# Fitting a helical minibinder to a histidine kinase surface

A surface that mixes greasy side chains with arginines and lysines poses a chemical problem: a binder must cover the hydrophobic patches without stranding charges away from water or a partner. Here that surface belongs to a histidine kinase dimerization/phospho-acceptor domain-containing protein from Alteromonas macleodii.

Target sequence: MASTGQLAAGIAYEINNPIGFVSANLNTLEQYATHLIAICDGVQGQLEHFTDELTEQVDALFEFNHYDLLKDDITELIAESTDGLTRVKDIVENLKNFSLETTEGVQIVDICAVCHQLITLISAQYSLQHSPRPVKIMTRIKRTKRKILKRPRKQIAQYRVSRC

Starting minibinder, 79 residues: NDKKEEKIKLFQIVLDMLEKILDLDDEVLDLMEELEELEEEGEDEEEIEEVKEKIKKIKKEMQKILSQAVSILQKAISL

The two are predicted to dock like this:
Amino acid sequence: MASTGQLAAGIAYEINNPIGFVSANLNTLEQYATHLIAICDGVQGQLEHFTDELTEQVDALFEFNHYDLLKDDITELIAESTDGLTRVKDIVENLKNFSLETTEGVQIVDICAVCHQLITLISAQYSLQHSPRPVKIMTRIKRTKRKILKRPRKQIAQYRVSRC
Amino acid sequence: NDKKEEKIKLFQIVLDMLEKILDLDDEVLDLMEELEELEEEGEDEEEIEEVKEKIKKIKKEMQKILSQAVSILQKAISL
């Protein structure tokens, strides 16, 4: 008899290694972007000490490159990537917890949260925005959550529902 | 390209598996409702145990499908 917990733990371990590499790269990228923005903001903050000619040249450089827009866009891009990674980490953790519940013991099992996280990851990774299928599945997950929350406490204890 | 098409195909398989998991979860919720009624009415202990065993069997199937879905998702992401 193969242990379901050992199989699920093996899958979680294989996913955590790539997540670790991506997490480290995102953290480094965030640090680089922060430093570059601080350098550019610092140059802008020193314009009062420049000659009028140099000030015009620096202003033109920042305007030509759309610095204000690029600064906000880079910040948003990093935040979205970090959120996506957090969702993947949550999926792995929920899978680990789901695989450990094999009996009637107290376990944190949230199948709706796992399904929600998987569909969110799939939608973010690909252009499925024109497909109605992820939206239909998400709607169904929300309906199931409402059914669980209306049940007596005895049944709710068996199905732990996340805040999602 | 060919890798992008394969990723999309794998993601669609995962969506199929999620729908199956939700179908099984609906069945479990219905069986839990049946179990509550049987326990409140003090019904036959054999019938109560049959419903409990069915719930356990369905939960095992859900775990199997979920593990397979995660494996397929990992493959799709690595492409």

All structures and binding outcomes here are computed, not measured. Each mutant is made from the best design so far, called the reference, and compared with it.

## Along the two binder helices

What follows from changing the binder's E to D at position 33, K to V at position 59 and A to F at position 76? The mutant ranks about the same, so the reference stays. On helix 1, D33 keeps the salt bridge to target R151. On helix 2, V59 loses the lysine's faint contacts, while F76 reaches target I122 and Y126. Binder I8 and L18 lose packing, so gains and losses may cancel.

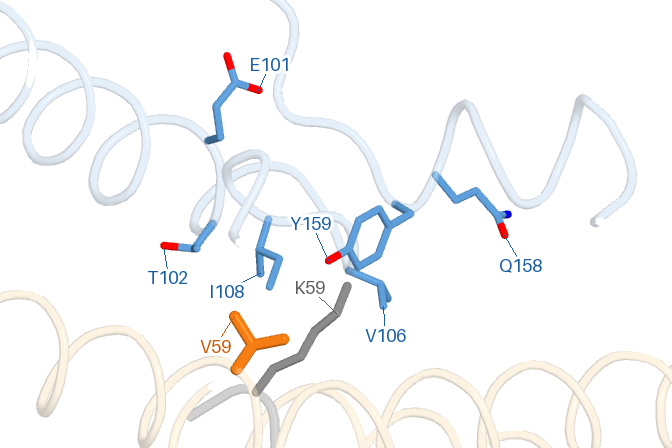
K to V at position 59 near target Q158 and Y159, with the old side chain gray, the new one orange and target residues blue. In every panel, a dashed line is a polar contact in that particular model; the discussion ignores those that don't recur across predictions.

How about Q to N at position 12, V to A at position 28 and L to M at position 66? Predicted binding is little changed, and none is kept. N12 makes a backbone hydrogen bond with target R133, A28 gives up target Y159, and M66 trades target F98 for L118 while staying against L95 and V114.

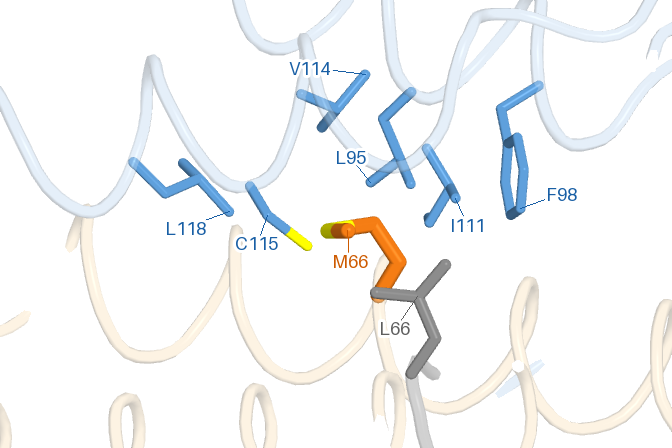
L to M at position 66, with target L95, F98, V114 and L118.

Does E to D at position 39 matter? The predicted effect is neutral, and the reference stands. Either acid on helix 1 only grazes target K154, which suggests a peripheral position.

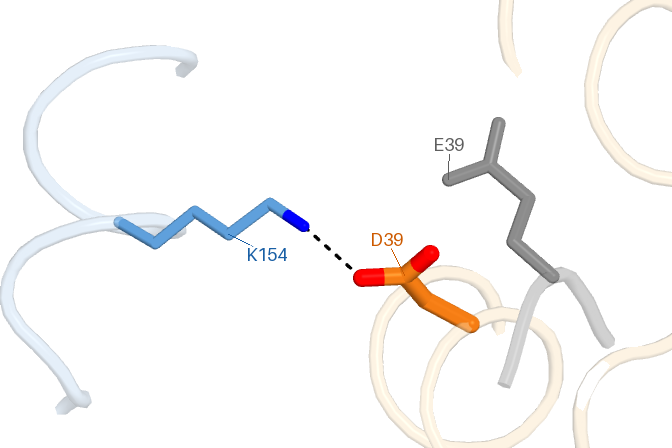
E to D at position 39, with target K154.

What about the reverse exchange, D to E at position 23? This mutant ranks worse and is dropped. D23 on helix 1 forms a salt bridge with target R140, whereas the glutamate version cannot be placed reliably on the target. The extra methylene may spoil the pairing, but no dependable structure confirms this.

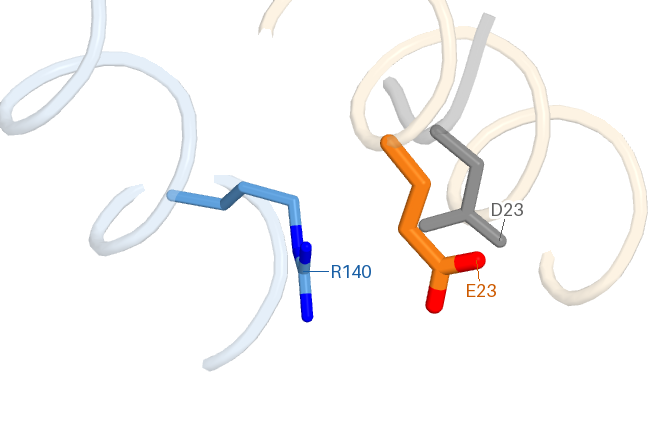
D to E at position 23, with target R140.

What does a charge reversal, E to K at position 36, do? Expected affinity hardly moves, and E36 stays. The glutamate on helix 1 has a salt bridge to target R151 and a hydrogen bond to Q155; lysine merely brushes P152 and Q155. Those polar bonds may be worth little because water competes for them.

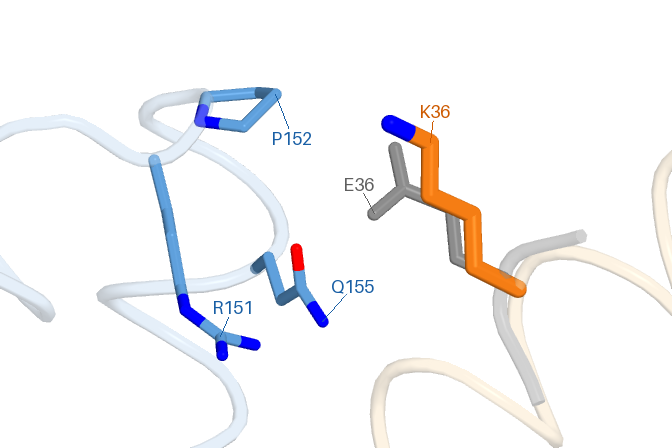
E to K at position 36, with target R151, P152 and Q155.

## Helix 2 and the acidic middle of helix 1

How does Q to F at position 74 fare? It is expected to enhance affinity, and the mutant becomes the reference. Near the end of helix 2, glutamine rests against target I15 alone. The ring settles among target A8, I11, A12, I15, V92 and L95, a nonpolar patch that probably suits it better than a polar amide.

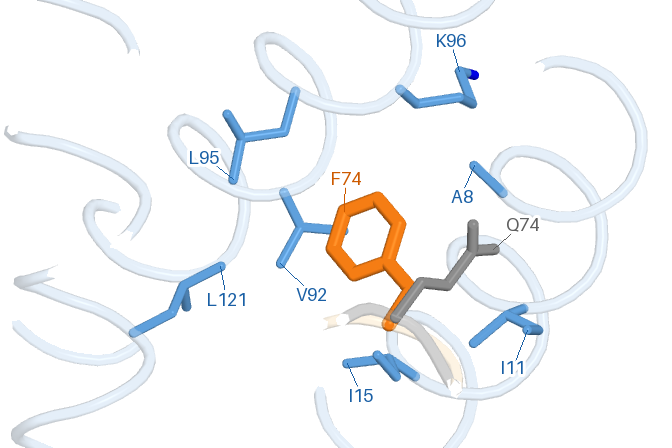
Q to F at position 74, with the old binder laid onto the new pose beside target A8, I11, I15, V92 and L95.

What happens with D to N at position 26, E to Q at position 33 and L to K at position 66? The predicted effect is strongly negative, and all are discarded. In the reference, L66 lies against target F98, I111 and V114, and E33 skims R151; D26 pairs with target R140 in the starting design. The mutant yields no trustworthy arrangement. Burying a lysine or removing an acid could be responsible, but the causes cannot be separated.

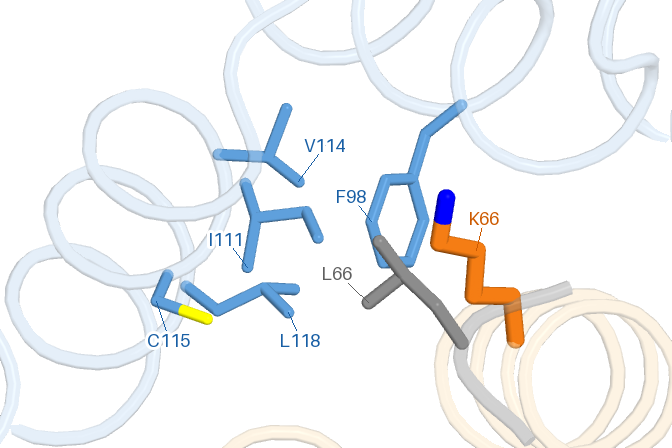
L to K at position 66, with target F98, I111 and V114.

And D to A at position 25? This is a better predicted binder and takes over as the reference. The aspartate on helix 1 scarcely meets target T144, and alanine only grazes I108 and T144, so local contacts do not explain the gain. Shedding a poorly paired charge may help, as may shifts elsewhere, such as binder I21 reaching target C115.

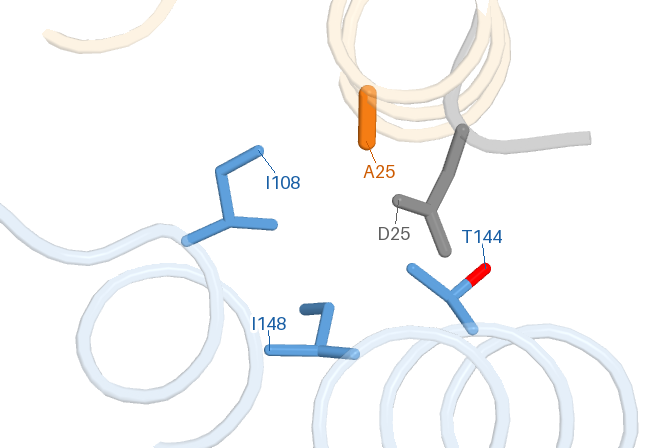
D to A at position 25, with target I108, T144 and I148.

## The rim and the hydrophobic face

Does E to R at position 40 make a difference? The ranking is essentially unchanged, so E40 remains. Neither side chain, at the far end of helix 1, keeps a lasting contact with the target.

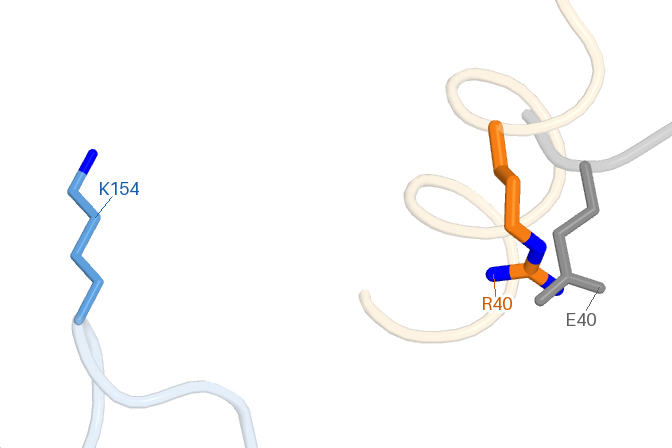
E to R at position 40, with target K154.

What comes of combining L to F at position 15, K to I at position 59 and Q to Y at position 63? Together they are predicted to stabilize the complex, and all enter the reference. On helix 1, L15 touches target R133 and I137; the broader F15 also covers I119, I122, Y126 and P134. On helix 2, I59 gives up the lysine's hydrogen bond to the target V106 backbone and lies against E104 and Q107. Y63 keeps target F98, adds T4 and L95, and hydrogen bonds to the L95 backbone instead of T103. The rings plausibly bury more surface, though no single mutation can take the credit.

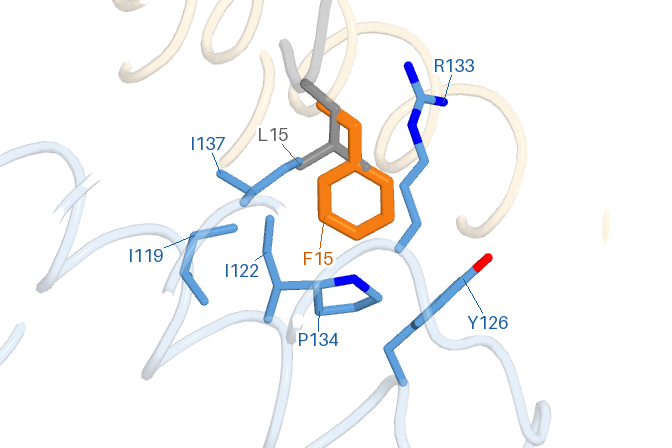
L to F at position 15, with target I119, I122, Y126, R133, P134 and I137.

How does helix 1 respond to F to Y at position 11, Q to E at position 12 and L to I at position 18? Predicted affinity stays level, and the reference holds. Y11 loses target Q125, E12 replaces hydrogen bonds to target Y126 and R133 with a salt bridge to R133, and I18 adds target L118. These look like roughly even trades.

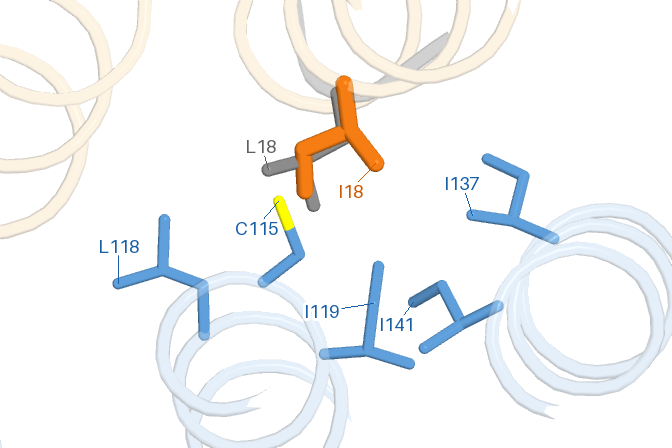
L to I at position 18, with target C115, L118, I119 and I137.

What does F to Y at position 11 do alone? It too ranks alongside the reference and is set aside. Both rings cover target I122 and Y126, so the added hydroxyl and the lost Q125 contact seem to matter little.

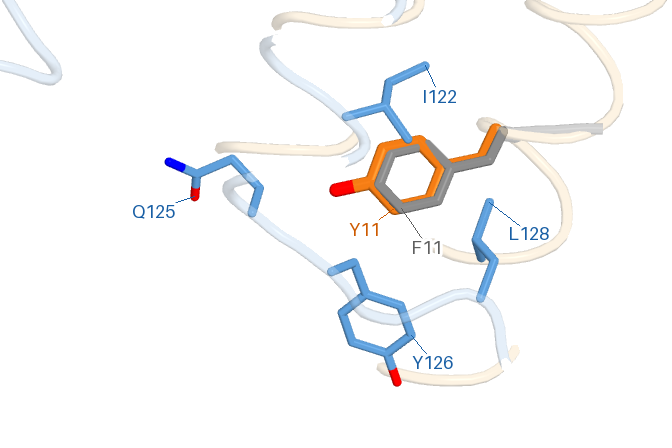
F to Y at position 11, with target I122, Q125 and Y126.

Is the complex sensitive to L to S at position 29? No clear change in stability is predicted, and L29 is retained. Leucine on helix 1 leans on target K147 and I148, while the small, polar serine hardly reaches K147 and R151. This packing appears dispensable.

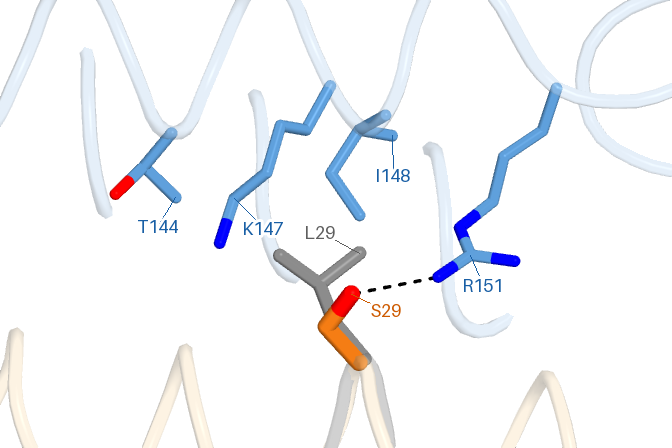
L to S at position 29, with target K147, I148 and R151.

What is the effect of L to F at position 66? The mutant is a far poorer predicted binder and is rejected. Leucine on helix 2 fits against target L95, I111 and V114. The ring keeps V114 and finds L118 but loses the others, and binder K60 and Y63 lose target L100 and T4, respectively. Since methionine is tolerated in an earlier combination, a rigid, bulky ring may be wedging the surfaces apart.

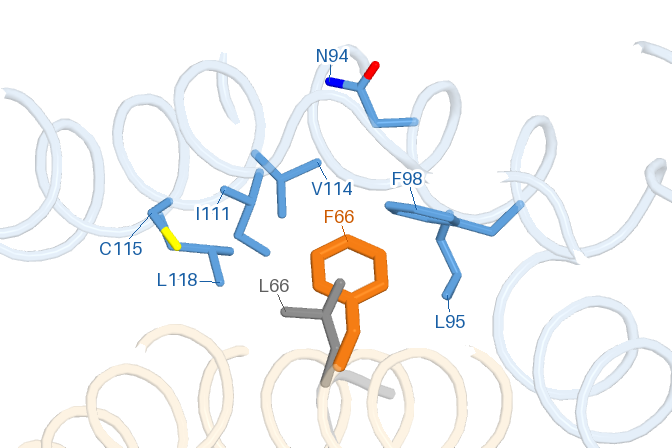
L to F at position 66, with target L95, I111, V114 and L118.

Where does I to L at position 77 rank? About level with the reference, which stays. Both isomers at the end of helix 2 meet target L121, and leucine's added contact with Q125 brings no evident benefit.

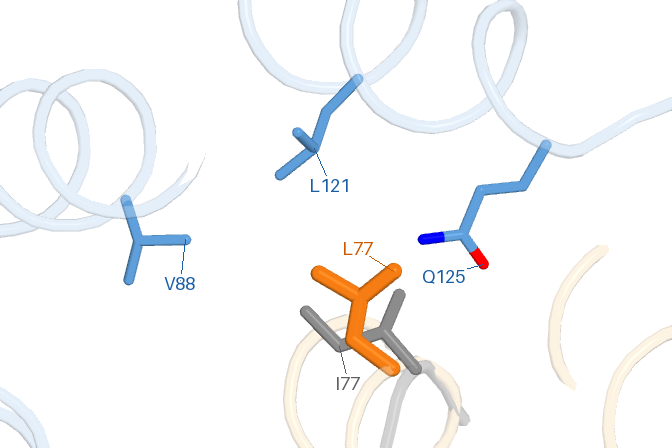
I to L at position 77, with target L121 and Q125.

## The whole interface

The best design carries F15, A25, I59, Y63 and F74. It ranks far better than the start, and its interface is predicted with confidence.

Final sequence: NDKKEEKIKLFQIVFDMLEKILDLADEVLDLMEELEELEEEGEDEEEIEEVKEKIKKIIKEMYKILSQAVSILFKAISL

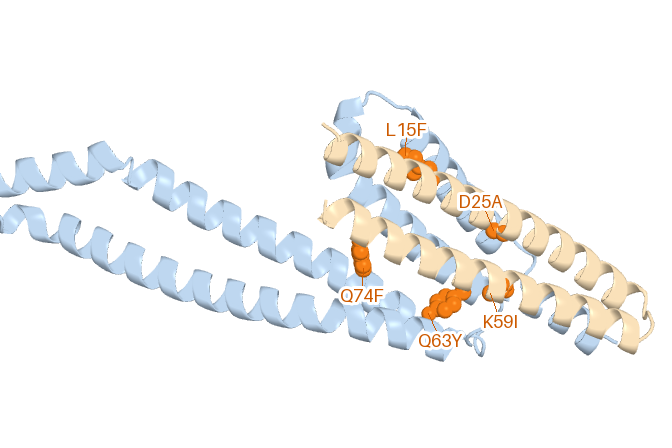
The final complex, with the target pale blue, the binder pale orange and side chains that differ from the start as orange spheres.

The predictions favor a broad hydrophobic face across both binder helices. The clearest case is phenylalanine at position 74, which ends up against target I15, V88, I91 and V92. Binder F15, I59 and Y63 are favored as a set, with the rings near target Y126 and F98. Position 11 accepts either tested ring, and position 77 either tested aliphatic chain. Position 66 appears to need a flexible nonpolar residue, leucine or perhaps methionine.

Beside this face, the models favor keeping aspartate at position 23, and possibly 26, opposite target R140, with alanine rather than an acid at position 25. Mutations at binder positions 29, 36, 39 and 40 make little predicted difference. The choices they warn against are glutamate at position 23, phenylalanine at position 66 and, less certainly, a charge in that same nonpolar pocket.